# Nanobody mutations against a Bacillus PRD domain-containing protein

Target, a PRD domain-containing protein from an unclassified Bacillus (possibly a single domain of it): MNRDDLNERLRVLQFSNTITAEAAQITVKAYGHLTATLSREDILQGEMLFTHLPMALSRLASGENIENPPAQVLQEALNAGYADEARNEVSYIEEQWGRALPDAEKGYLMIHYSLVFQVNTGGETG

Starting nanobody (VHH): QVQLVESGGGLVQAGGSLRLSCAASGASPTDDIFTWFRQAPGKEREFVAAVGRGKDDTTYLPSVKGRFTISRDNAKNTVYLQMSSLKPEDTAVYYCGGMVFSPYRGYDGGLYWGQGTQVTVSS

Predicted structure:
């Protein structure tokens, strides 16, 4: 996923009224933060993360809640060796959003970020 | 894999009508977002219309609102763009787009595009 792929995806989501303009803007910033952290021009397998993130922010703007992720899936993500890196990215999003995210939304973002870090850093060197 | 195939393009006189179809395979019509974009020669792709997830919430480019209608037929797994009162400035290749969601994860959108169908509106 490069920047043009991200922008095309966000346009589809915005024009379908699936996400807000603010959610799209924060998602662009989160993408830039992640590419800088990884020292990459593109993000391998970023499509799920960068669709989930703006939809999560749009849910928060409307006051919608979600169920927590499956506990086993979250635990596997936290144990994959990238929990600190994923946490840094989530904290950046909270800073741009201006408030803390609910635990269920953070949990899903931790899962998605952990996968992206695994794929973009060679993953299974453990 | 998801495939989107457009049809129904052609040559039409100004003021005429066309209905574009987008046959989707491998997609879930109840959970997915469908959209039409168009591209005129030498211009960037332009949003035309979208229908949202889980309900018939539609959005239109202002210059086509009232003339174009997006709809979907879930039984046929097909999205339509009904175009009326066509103008020469509507001449473009029209692309169907779909964002596919996984119901067990909430949203895991693959974004897919068809190959396009030519619409030519003569004056």
């Amino acid at each position: 996923m490069n920047r043009d792929d991200l922008n095309e995806r966000l346009r589809v989501l915005q024009f379908s009224n699936t996400i807000t303009a603010e959610a799209a803007q924060i998602t662009v910033k989160a993408y830039g933060h992640l590419t800088a952290t990884l020292s990459r021009e593109d993000i391998l397998q970023g499509e799920m993360l960068f669709t989930h993130l703006p939809m999560a922010l749009s849910r928060l703007a409307s006051g919608e809640n979600i169920e927590n992720p499956p506990a086993q899936v979250l635990q596997e993500a936290l144990n994959a060796g990238y929990a600190d890196e994923a946490r840094n990215e989530v904290s950046y999003i909270e800073e741009q959003w201006g408030r803390a995210l609910p635990d269920a939304e953070k949990g899903y973002l931790m899962i998605h970020y952990s996968l992206v870090f695994q794929v973009n850093t060679g993953g299974e060197t453990g | 894999q998801v495939q989107l195939v457009e049809s129904g393009g052609g040559l039409v006189q100004a003021g005429g009508s066309l209905r574009l179809s987008c046959a989707a395979s491998g997609a879930s019509p109840t959970d997915d977002i469908f959209t039409w974009f168009r591209q005129a020669p030498g211009k960037e792709r332009e949003f035309v219309a979208a229908v949202g997830r889980g309900k018939d919430d539609t959005t239109y480019l202002p210059s086509v609102k009232g003339r174009f209608t997006i709809s979907r037929d879930n039984a046929k797994n097909t999205v339509y763009l009904q175009m009326s009162s066509l103008k020469p400035e509507d001449t473009a290749v029209y692309y169907c787009g779909g964002m596919v969601f996984s119901p067990y994860r909430g949203y895991d959108g693959g974004l897919y595009w068809g190959q396009g169908t030519q619409v030519t509106v003569s004056s």

The site was largely helical. In the starting model, the binder's framework and CDRs met the target stretch from Glu8 to Thr18, while CDR3 also reached target Met48, Thr51, His52, Met55 and Arg59. Numbering is sequential along each chain and follows no antibody scheme.

All structures and binding effects described here were predicted computationally, and none was measured. Each step was made on, and compared with, the best design up to that point, called the reference.

## Step 1: Position 50

When alanine 50 to phenylalanine was introduced into the binder, predicted binding weakened. Ala50 in CDR2 had rested against target Ser16, and the mutant could not be placed reliably on the target. A phenyl ring was probably too large for a space that suited a methyl group.

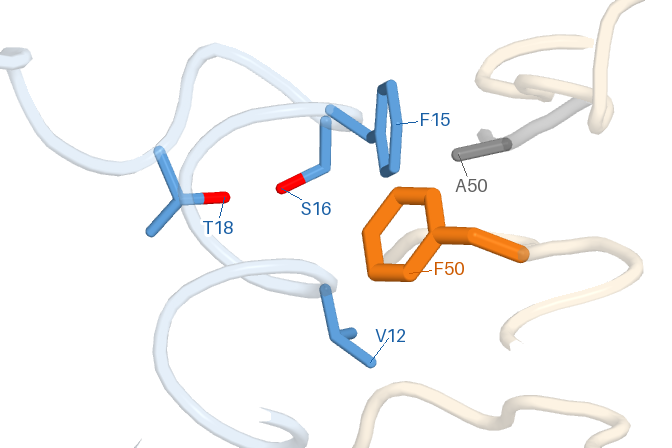
Alanine 50 to phenylalanine, with the old side chain in gray, the new one in orange and target Val12, Phe15, Ser16 and Thr18 in blue. Throughout, dashed lines are the polar contacts of just the one model drawn; the description keeps to bonds found in a majority of the models.

## Step 2: Position 52

Glycine 52 to aspartate was assessed, and the predicted verdict was a loss. Gly52 in CDR2 had only grazed target Ser16. No dependable complex emerged for the mutant, so the cause was uncertain, though a short carboxylate may have lost access to water without finding a partner.

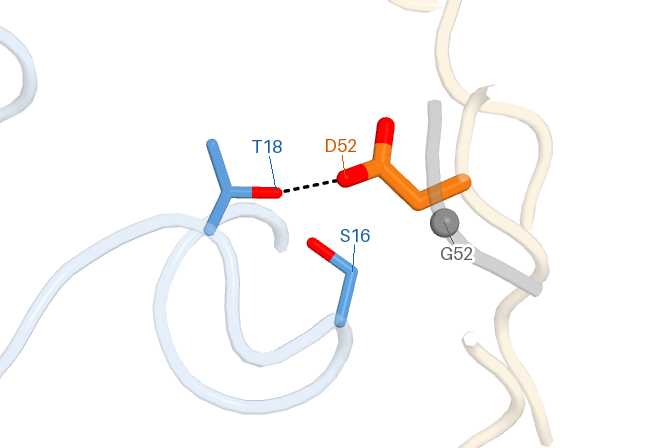
Glycine 52 to aspartate, with target Ser16 and Thr18.

## Step 3: Positions 101 and 111

As a result of phenylalanine 101 to arginine and leucine 111 to aspartate, predicted affinity decreased. In CDR3, Phe101 had packed against target Thr51 and Met55, and Leu111 against target Glu8, Arg9 and Val12. The mutant's binding mode was unresolved. Both mutations put a charge in place of nonpolar packing, and either could have caused the loss.

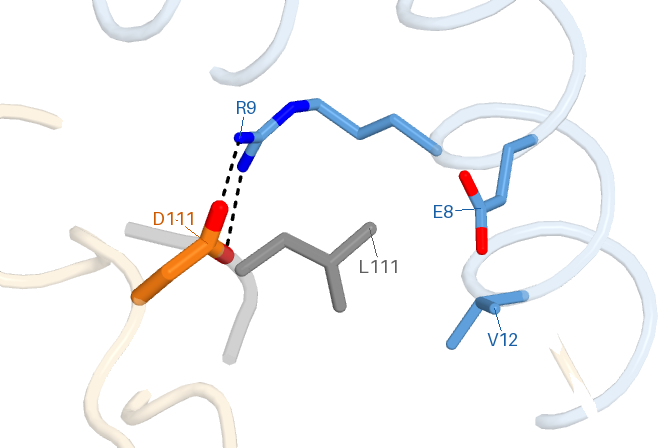
Leucine 111 to aspartate, with target Glu8, Arg9 and Val12.

## Step 4: Positions 105 and 107

For arginine 105 to isoleucine with tyrosine 107 to leucine, the predicted binding call was essentially no change. In CDR3, Arg105 had brushed target Met48, and Ile105 brushed both Met48 and His112. Tyr107 had lain against target His52, Met55 and Arg59, whereas Leu107 only skimmed Met48. The ring's contacts therefore seemed dispensable, unless the isoleucine offset their loss. The starting design remained the reference.

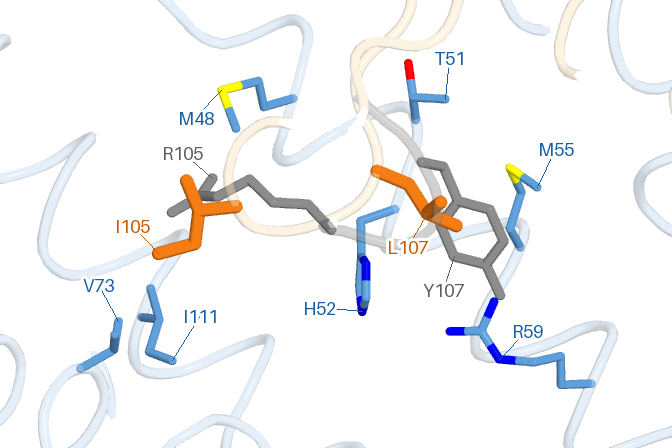
Arginine 105 to isoleucine and tyrosine 107 to leucine, with target residues including Met48, His52, Met55 and Arg59.

## Step 5: Positions 52 and 109

After glycine 52 to lysine and glycine 109 to serine, predicted binding was better than that of the reference. Where Gly52 had hardly reached target Ser16, Lys52 packed against it and hydrogen-bonded to its backbone. In CDR3, Gly109 had made a backbone hydrogen bond to target Arg9, and Ser109 bonded to both Arg9 and Thr51. Binder Ile33 moved its packing from target Thr18 to Val12, and binder Asp108 loosened from target Met48.

Each mutation added a polar contact where there had been no side chain, so neither could take sole credit. Both were carried forward.

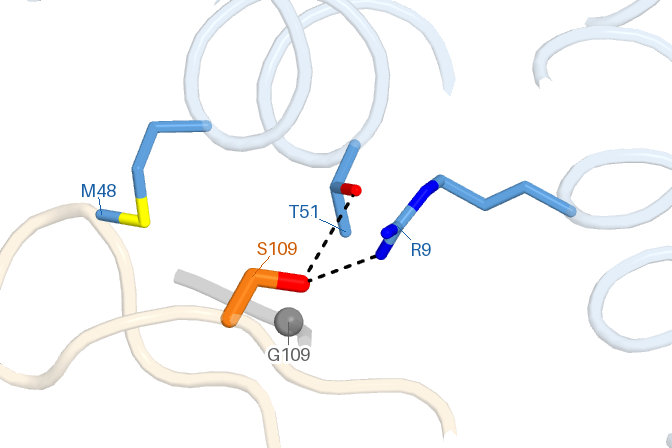
Glycine 109 to serine, with target Arg9, Met48 and Thr51.

## Step 6: Positions 50 and 52

When alanine 50 to threonine and lysine 52 to serine were introduced, predicted binding weakened sharply. Ala50 had sat against target Phe15 and Ser16, and Lys52 had bonded to the Ser16 backbone. The mutant had no trustworthy placement. Branched threonine may have crowded position 50, while serine may have been too short to replace the lysine's contact.

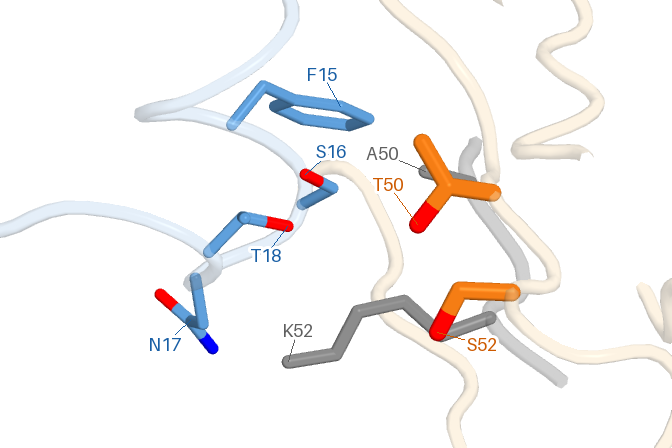
Alanine 50 to threonine and lysine 52 to serine, with target Phe15, Ser16, Asn17 and Thr18.

## Step 7: Positions 59 and 108

Threonine 59 to tryptophan was assessed with aspartate 108 to lysine, and the predicted verdict was a large loss. Thr59 in CDR2 had packed against target Phe15 and hydrogen-bonded to its backbone, while Asp108 in CDR3 had only grazed target Met48. The mutant complex was too uncertain to interpret. A bulky indole replacing a close polar contact was a plausible cause, but so was the charge reversal.

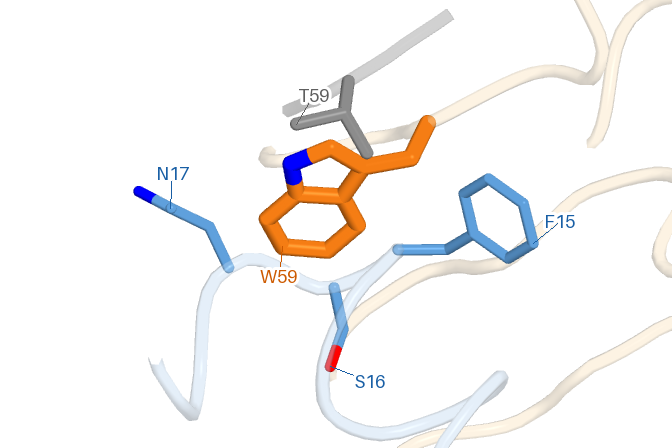
Threonine 59 to tryptophan, with target Phe15, Ser16 and Asn17.

## Step 8: Positions 52 and 108

As a result of lysine 52 to glutamine and aspartate 108 to methionine, computed affinity fell steeply. Lys52 had engaged target Ser16, and Asp108 had sat at the fringe of target Met48. No convincing arrangement was found for the mutant. Glutamine can donate hydrogen bonds but lacks lysine's reach and charge, which may have mattered, although the methionine's effect could not be separated.

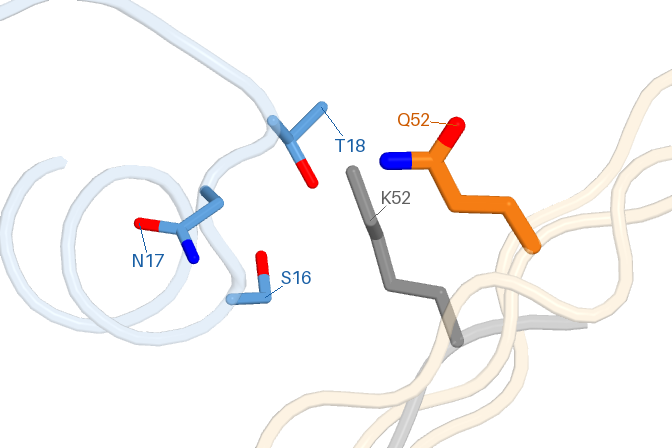
Lysine 52 to glutamine, with target Ser16, Asn17 and Thr18.

## Step 9: Positions 99 and 111

For methionine 99 to glutamine with leucine 111 to tyrosine, the predicted binding call was a large loss. Met99 in CDR3 had nestled against target Arg9, Val12 and Leu13, and Leu111 against target Glu8 and Arg9. The new contacts could not be established. A polar amide probably suited the valine and leucine poorly, and the larger tyrosine may also have crowded the helix.

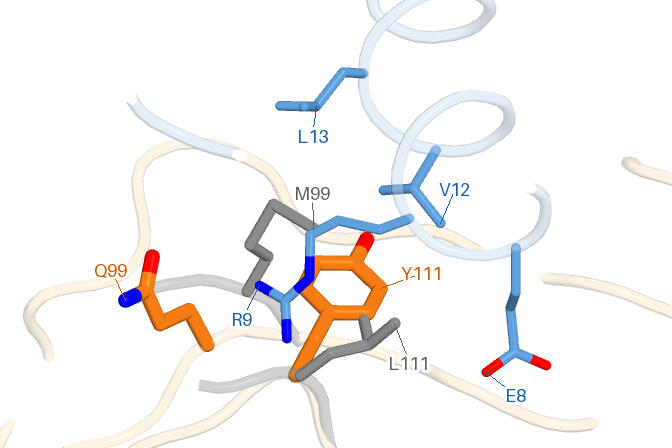
Methionine 99 to glutamine and leucine 111 to tyrosine, laid onto the earlier design's pose, with target Glu8, Arg9, Val12 and Leu13.

## Step 10: Positions 107 and 108

After tyrosine 107 to isoleucine and aspartate 108 to isoleucine, predicted binding was on par with that of the reference. In this reference, both original residues only skimmed target Met48. Ile107 did the same, and Ile108 made no lasting contact. These positions appeared peripheral, which hinted that the losses in steps 7 and 8 owed more to positions 59 and 52. Neither mutation was kept.

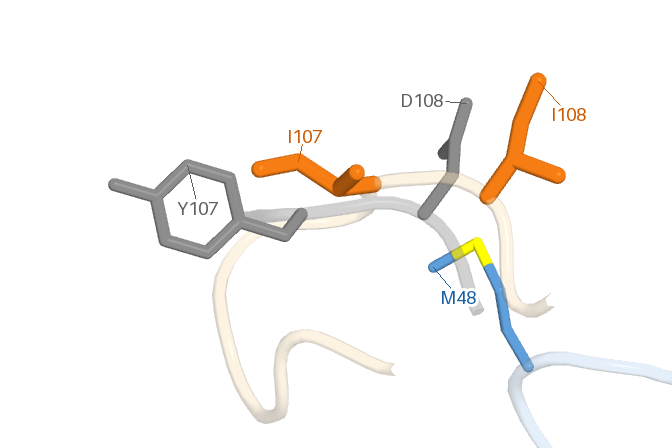
Tyrosine 107 to isoleucine and aspartate 108 to isoleucine, with target Met48.

## Step 11: Position 105

When arginine 105 to proline was introduced, predicted binding improved. Arg105 had held no stable contact, whereas Pro105 packed against target Ile111, His112 and Leu115. Its CDR3 neighbours also engaged: Ser102 met target Met48, the Pro103 backbone hydrogen-bonded to target His112, and Tyr104 lay against target Pro70. Hydrogen bonds from binder Lys52 to target Ser16 and from binder Ser109 to target Thr51 were lost.

Proline's ring is nonpolar and restricts the backbone. Isoleucine here had brought no gain within step 4's pair, so loop shape probably mattered as well as hydrophobicity. Pro105 joined the reference.

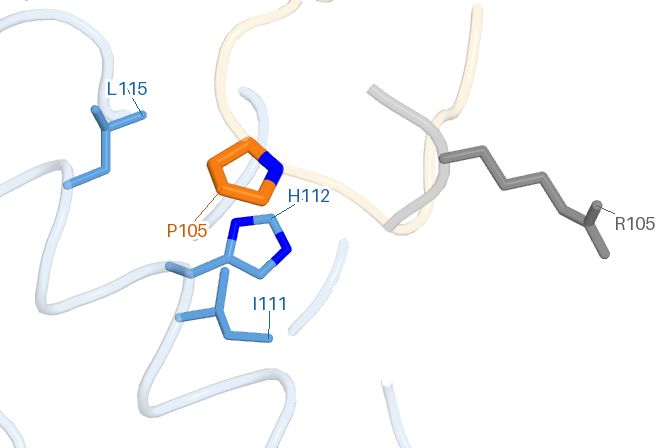
Arginine 105 to proline, with the old binder laid onto the new pose beside target Ile111, His112 and Leu115.

## Step 12: Position 33

Isoleucine 33 to tyrosine was assessed, and the predicted verdict was a heavy loss. Ile33 in CDR1 had fitted against target Val12 and Ser16, a helical turn apart. The mutant gave no reliable complex. A long, rigid ring with a polar tip probably could not fit where the compact aliphatic side chain had.

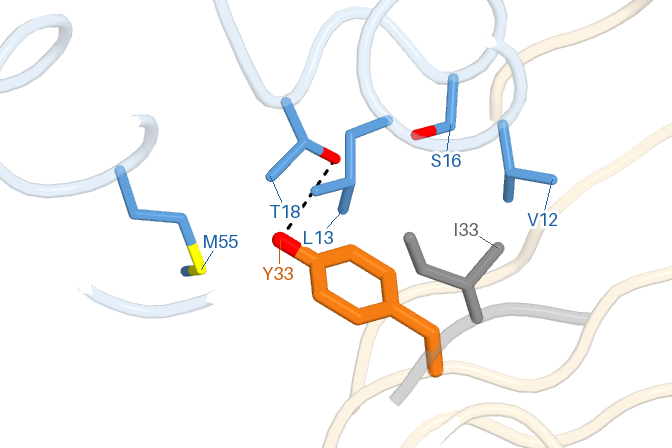
Isoleucine 33 to tyrosine, with target Val12, Leu13, Ser16, Thr18 and Met55.

## Step 13: Positions 59 and 99

As a result of threonine 59 to phenylalanine and methionine 99 to tryptophan, predicted affinity decreased greatly. Thr59 had touched target Phe15, and Met99 had filled the space by target Arg9, Val12 and Leu13. How the mutant would sit remained unclear. Either aromatic ring may have held the binder away from this helix.

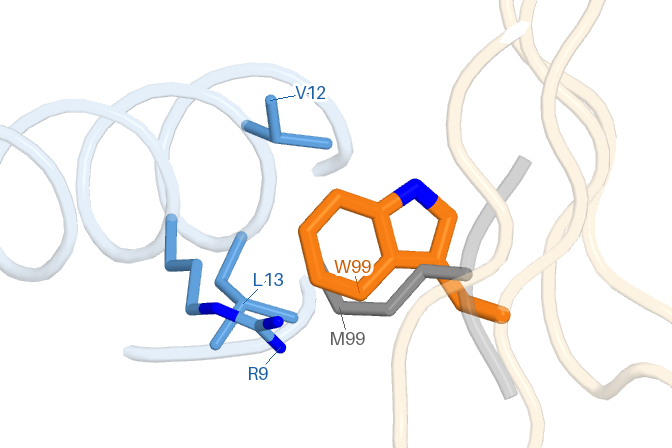
Methionine 99 to tryptophan, with target Arg9, Val12 and Leu13.

## Step 14: Positions 31 and 106

For aspartate 31 to glycine with glycine 106 to leucine, the predicted binding call was a gain. Position 31 in CDR1 had no persistent target contact before or after. In CDR3, Gly106 had grazed target Leu115, and Leu106 packed against target Met48.

Binder Phe37 gained contact with target Val12, binder Thr59 met target Asn17, and binder Lys52 regained its bond to target Ser16. Binder Arg45 lost a salt bridge to target Glu8, and binder Phe47 left target Arg11 and Val12. Nonpolar packing between leucine and methionine was the most direct explanation, though an indirect effect of Gly31 remained possible. Both mutations were carried forward.

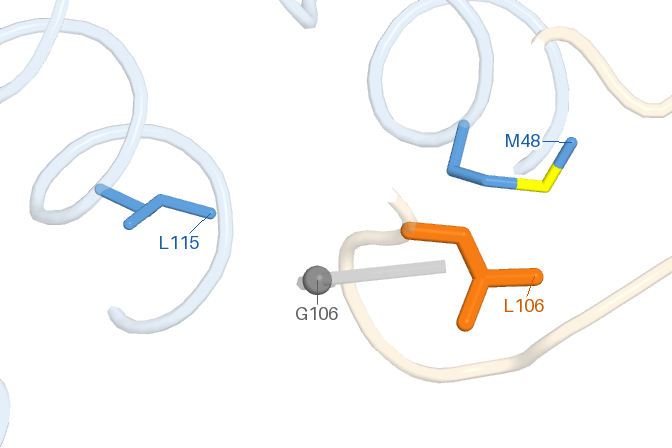
Glycine 106 to leucine, with target Met48 and Leu115.

## Step 15: Positions 29 and 99

After proline 29 to valine and methionine 99 to isoleucine, predicted binding was worse than that of the reference. Position 29 in CDR1 stayed outside the interface. Ile99 kept methionine's contacts with target Val12 and Leu13 but missed Arg9, perhaps because it was shorter. Binder Thr59 shifted from target Ser16 and Asn17 to Phe15, binder Ser109 left target Glu47, and binder Arg45 recovered its salt bridge. The pair was discarded.

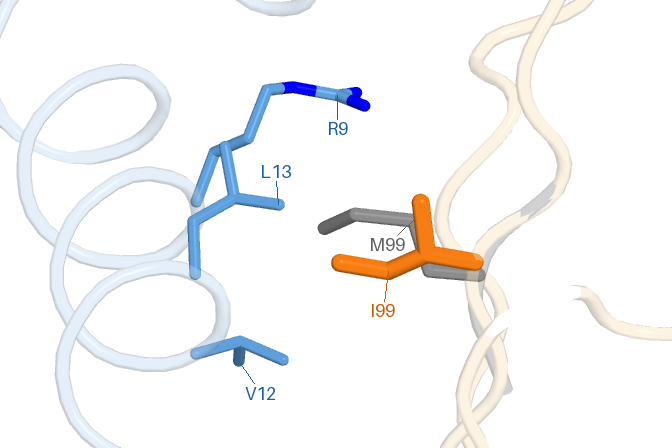
Methionine 99 to isoleucine, with target Arg9, Val12 and Leu13.

## Step 16: Position 99

When methionine 99 to isoleucine was introduced alone, predicted binding weakened severely. Of target Arg9, Val12 and Leu13, Ile99 retained only Leu13. Binder Thr59 lost target Asn17, while binder Ile33 reached target Thr18 and binder Arg45 paired with target Glu8.

Hydrophobicity alone was apparently not enough, and methionine's long, flexible, unbranched chain probably supplied the fit. The contacts did not clearly explain why Val29 had softened the loss in step 15.

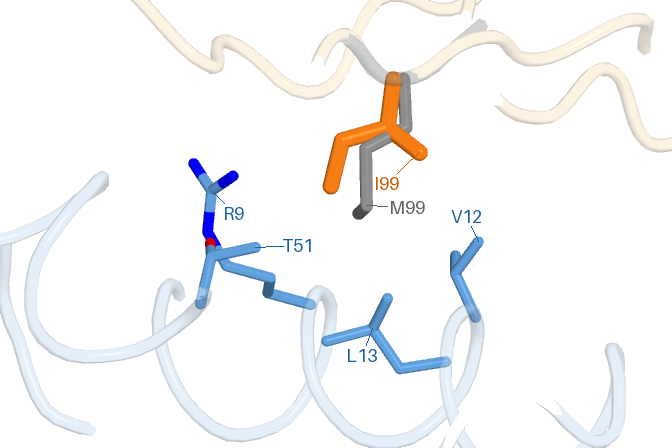
Methionine 99 to isoleucine, with target Arg9, Val12, Leu13 and Thr51.

## Step 17: Positions 32 and 58

Aspartate 32 to asparagine was assessed with threonine 58 to proline, and the predicted verdict was a loss. Neither position, in CDR1 and CDR2 respectively, touched the target consistently before or after. Binder Phe47 gained target Arg11 and Val12, and binder Ala50 gained Phe15, while binder Phe37 and Ser102 lost target Val12 and Met48, respectively. These shifts offered no clear explanation, though proline might have strained the backbone beside binder Thr59.

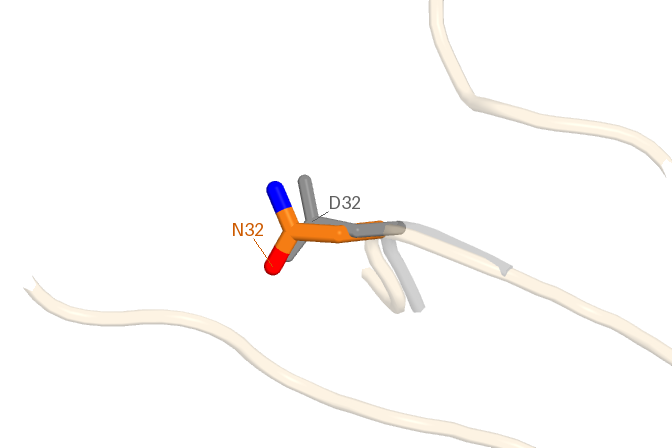
Aspartate 32 to asparagine, with no target residue close enough to be drawn.

## The final design

The best design came from step 14: QVQLVESGGGLVQAGGSLRLSCAASGASPTGDIFTWFRQAPGKEREFVAAVKRGKDDTTYLPSVKGRFTISRDNAKNTVYLQMSSLKPEDTAVYYCGGMVFSPYPLYDSGLYWGQGTQVTVSS

It carried aspartate 31 to glycine, glycine 52 to lysine, arginine 105 to proline, glycine 106 to leucine and glycine 109 to serine. It was predicted to bind far better than the starting nanobody, and its interface was modelled with confidence.

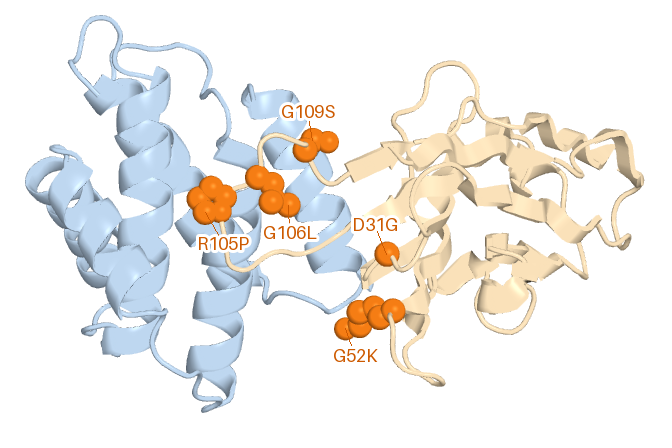
The final complex, with the target in pale blue, the binder in pale orange and side chains that differ from the start as orange spheres.

## What this target wants from a binder

The predictions favored a close nonpolar fit around target Val12, Leu13, Phe15 and Ser16. On the binder, that meant flexible Met99, compact Ile33 and small Ala50, supported by Phe37, Phe47, Phe101, Leu111 and Trp113. At the edges they favored hydrogen-bonding residues: long Lys52 and small Thr59 for the target backbone from Phe15 to Asn17, and Ser109 beside target Arg9.

They also favored extending CDR3's nonpolar contacts, with Pro105 against target Ile111, His112 and Leu115, and Leu106 against target Met48. Only the proline's benefit was isolated. Binder positions 107 and 108 tolerated aliphatic replacements without gain.

The predictions argued most directly against aromatic bulk at binder positions 33 and 50, aspartate at 52 and isoleucine at 99. Paired mutations suggested also avoiding aromatic rings at 59, polar or bulky residues at 99, shorter replacements for Lys52, and charges at 101 and 111.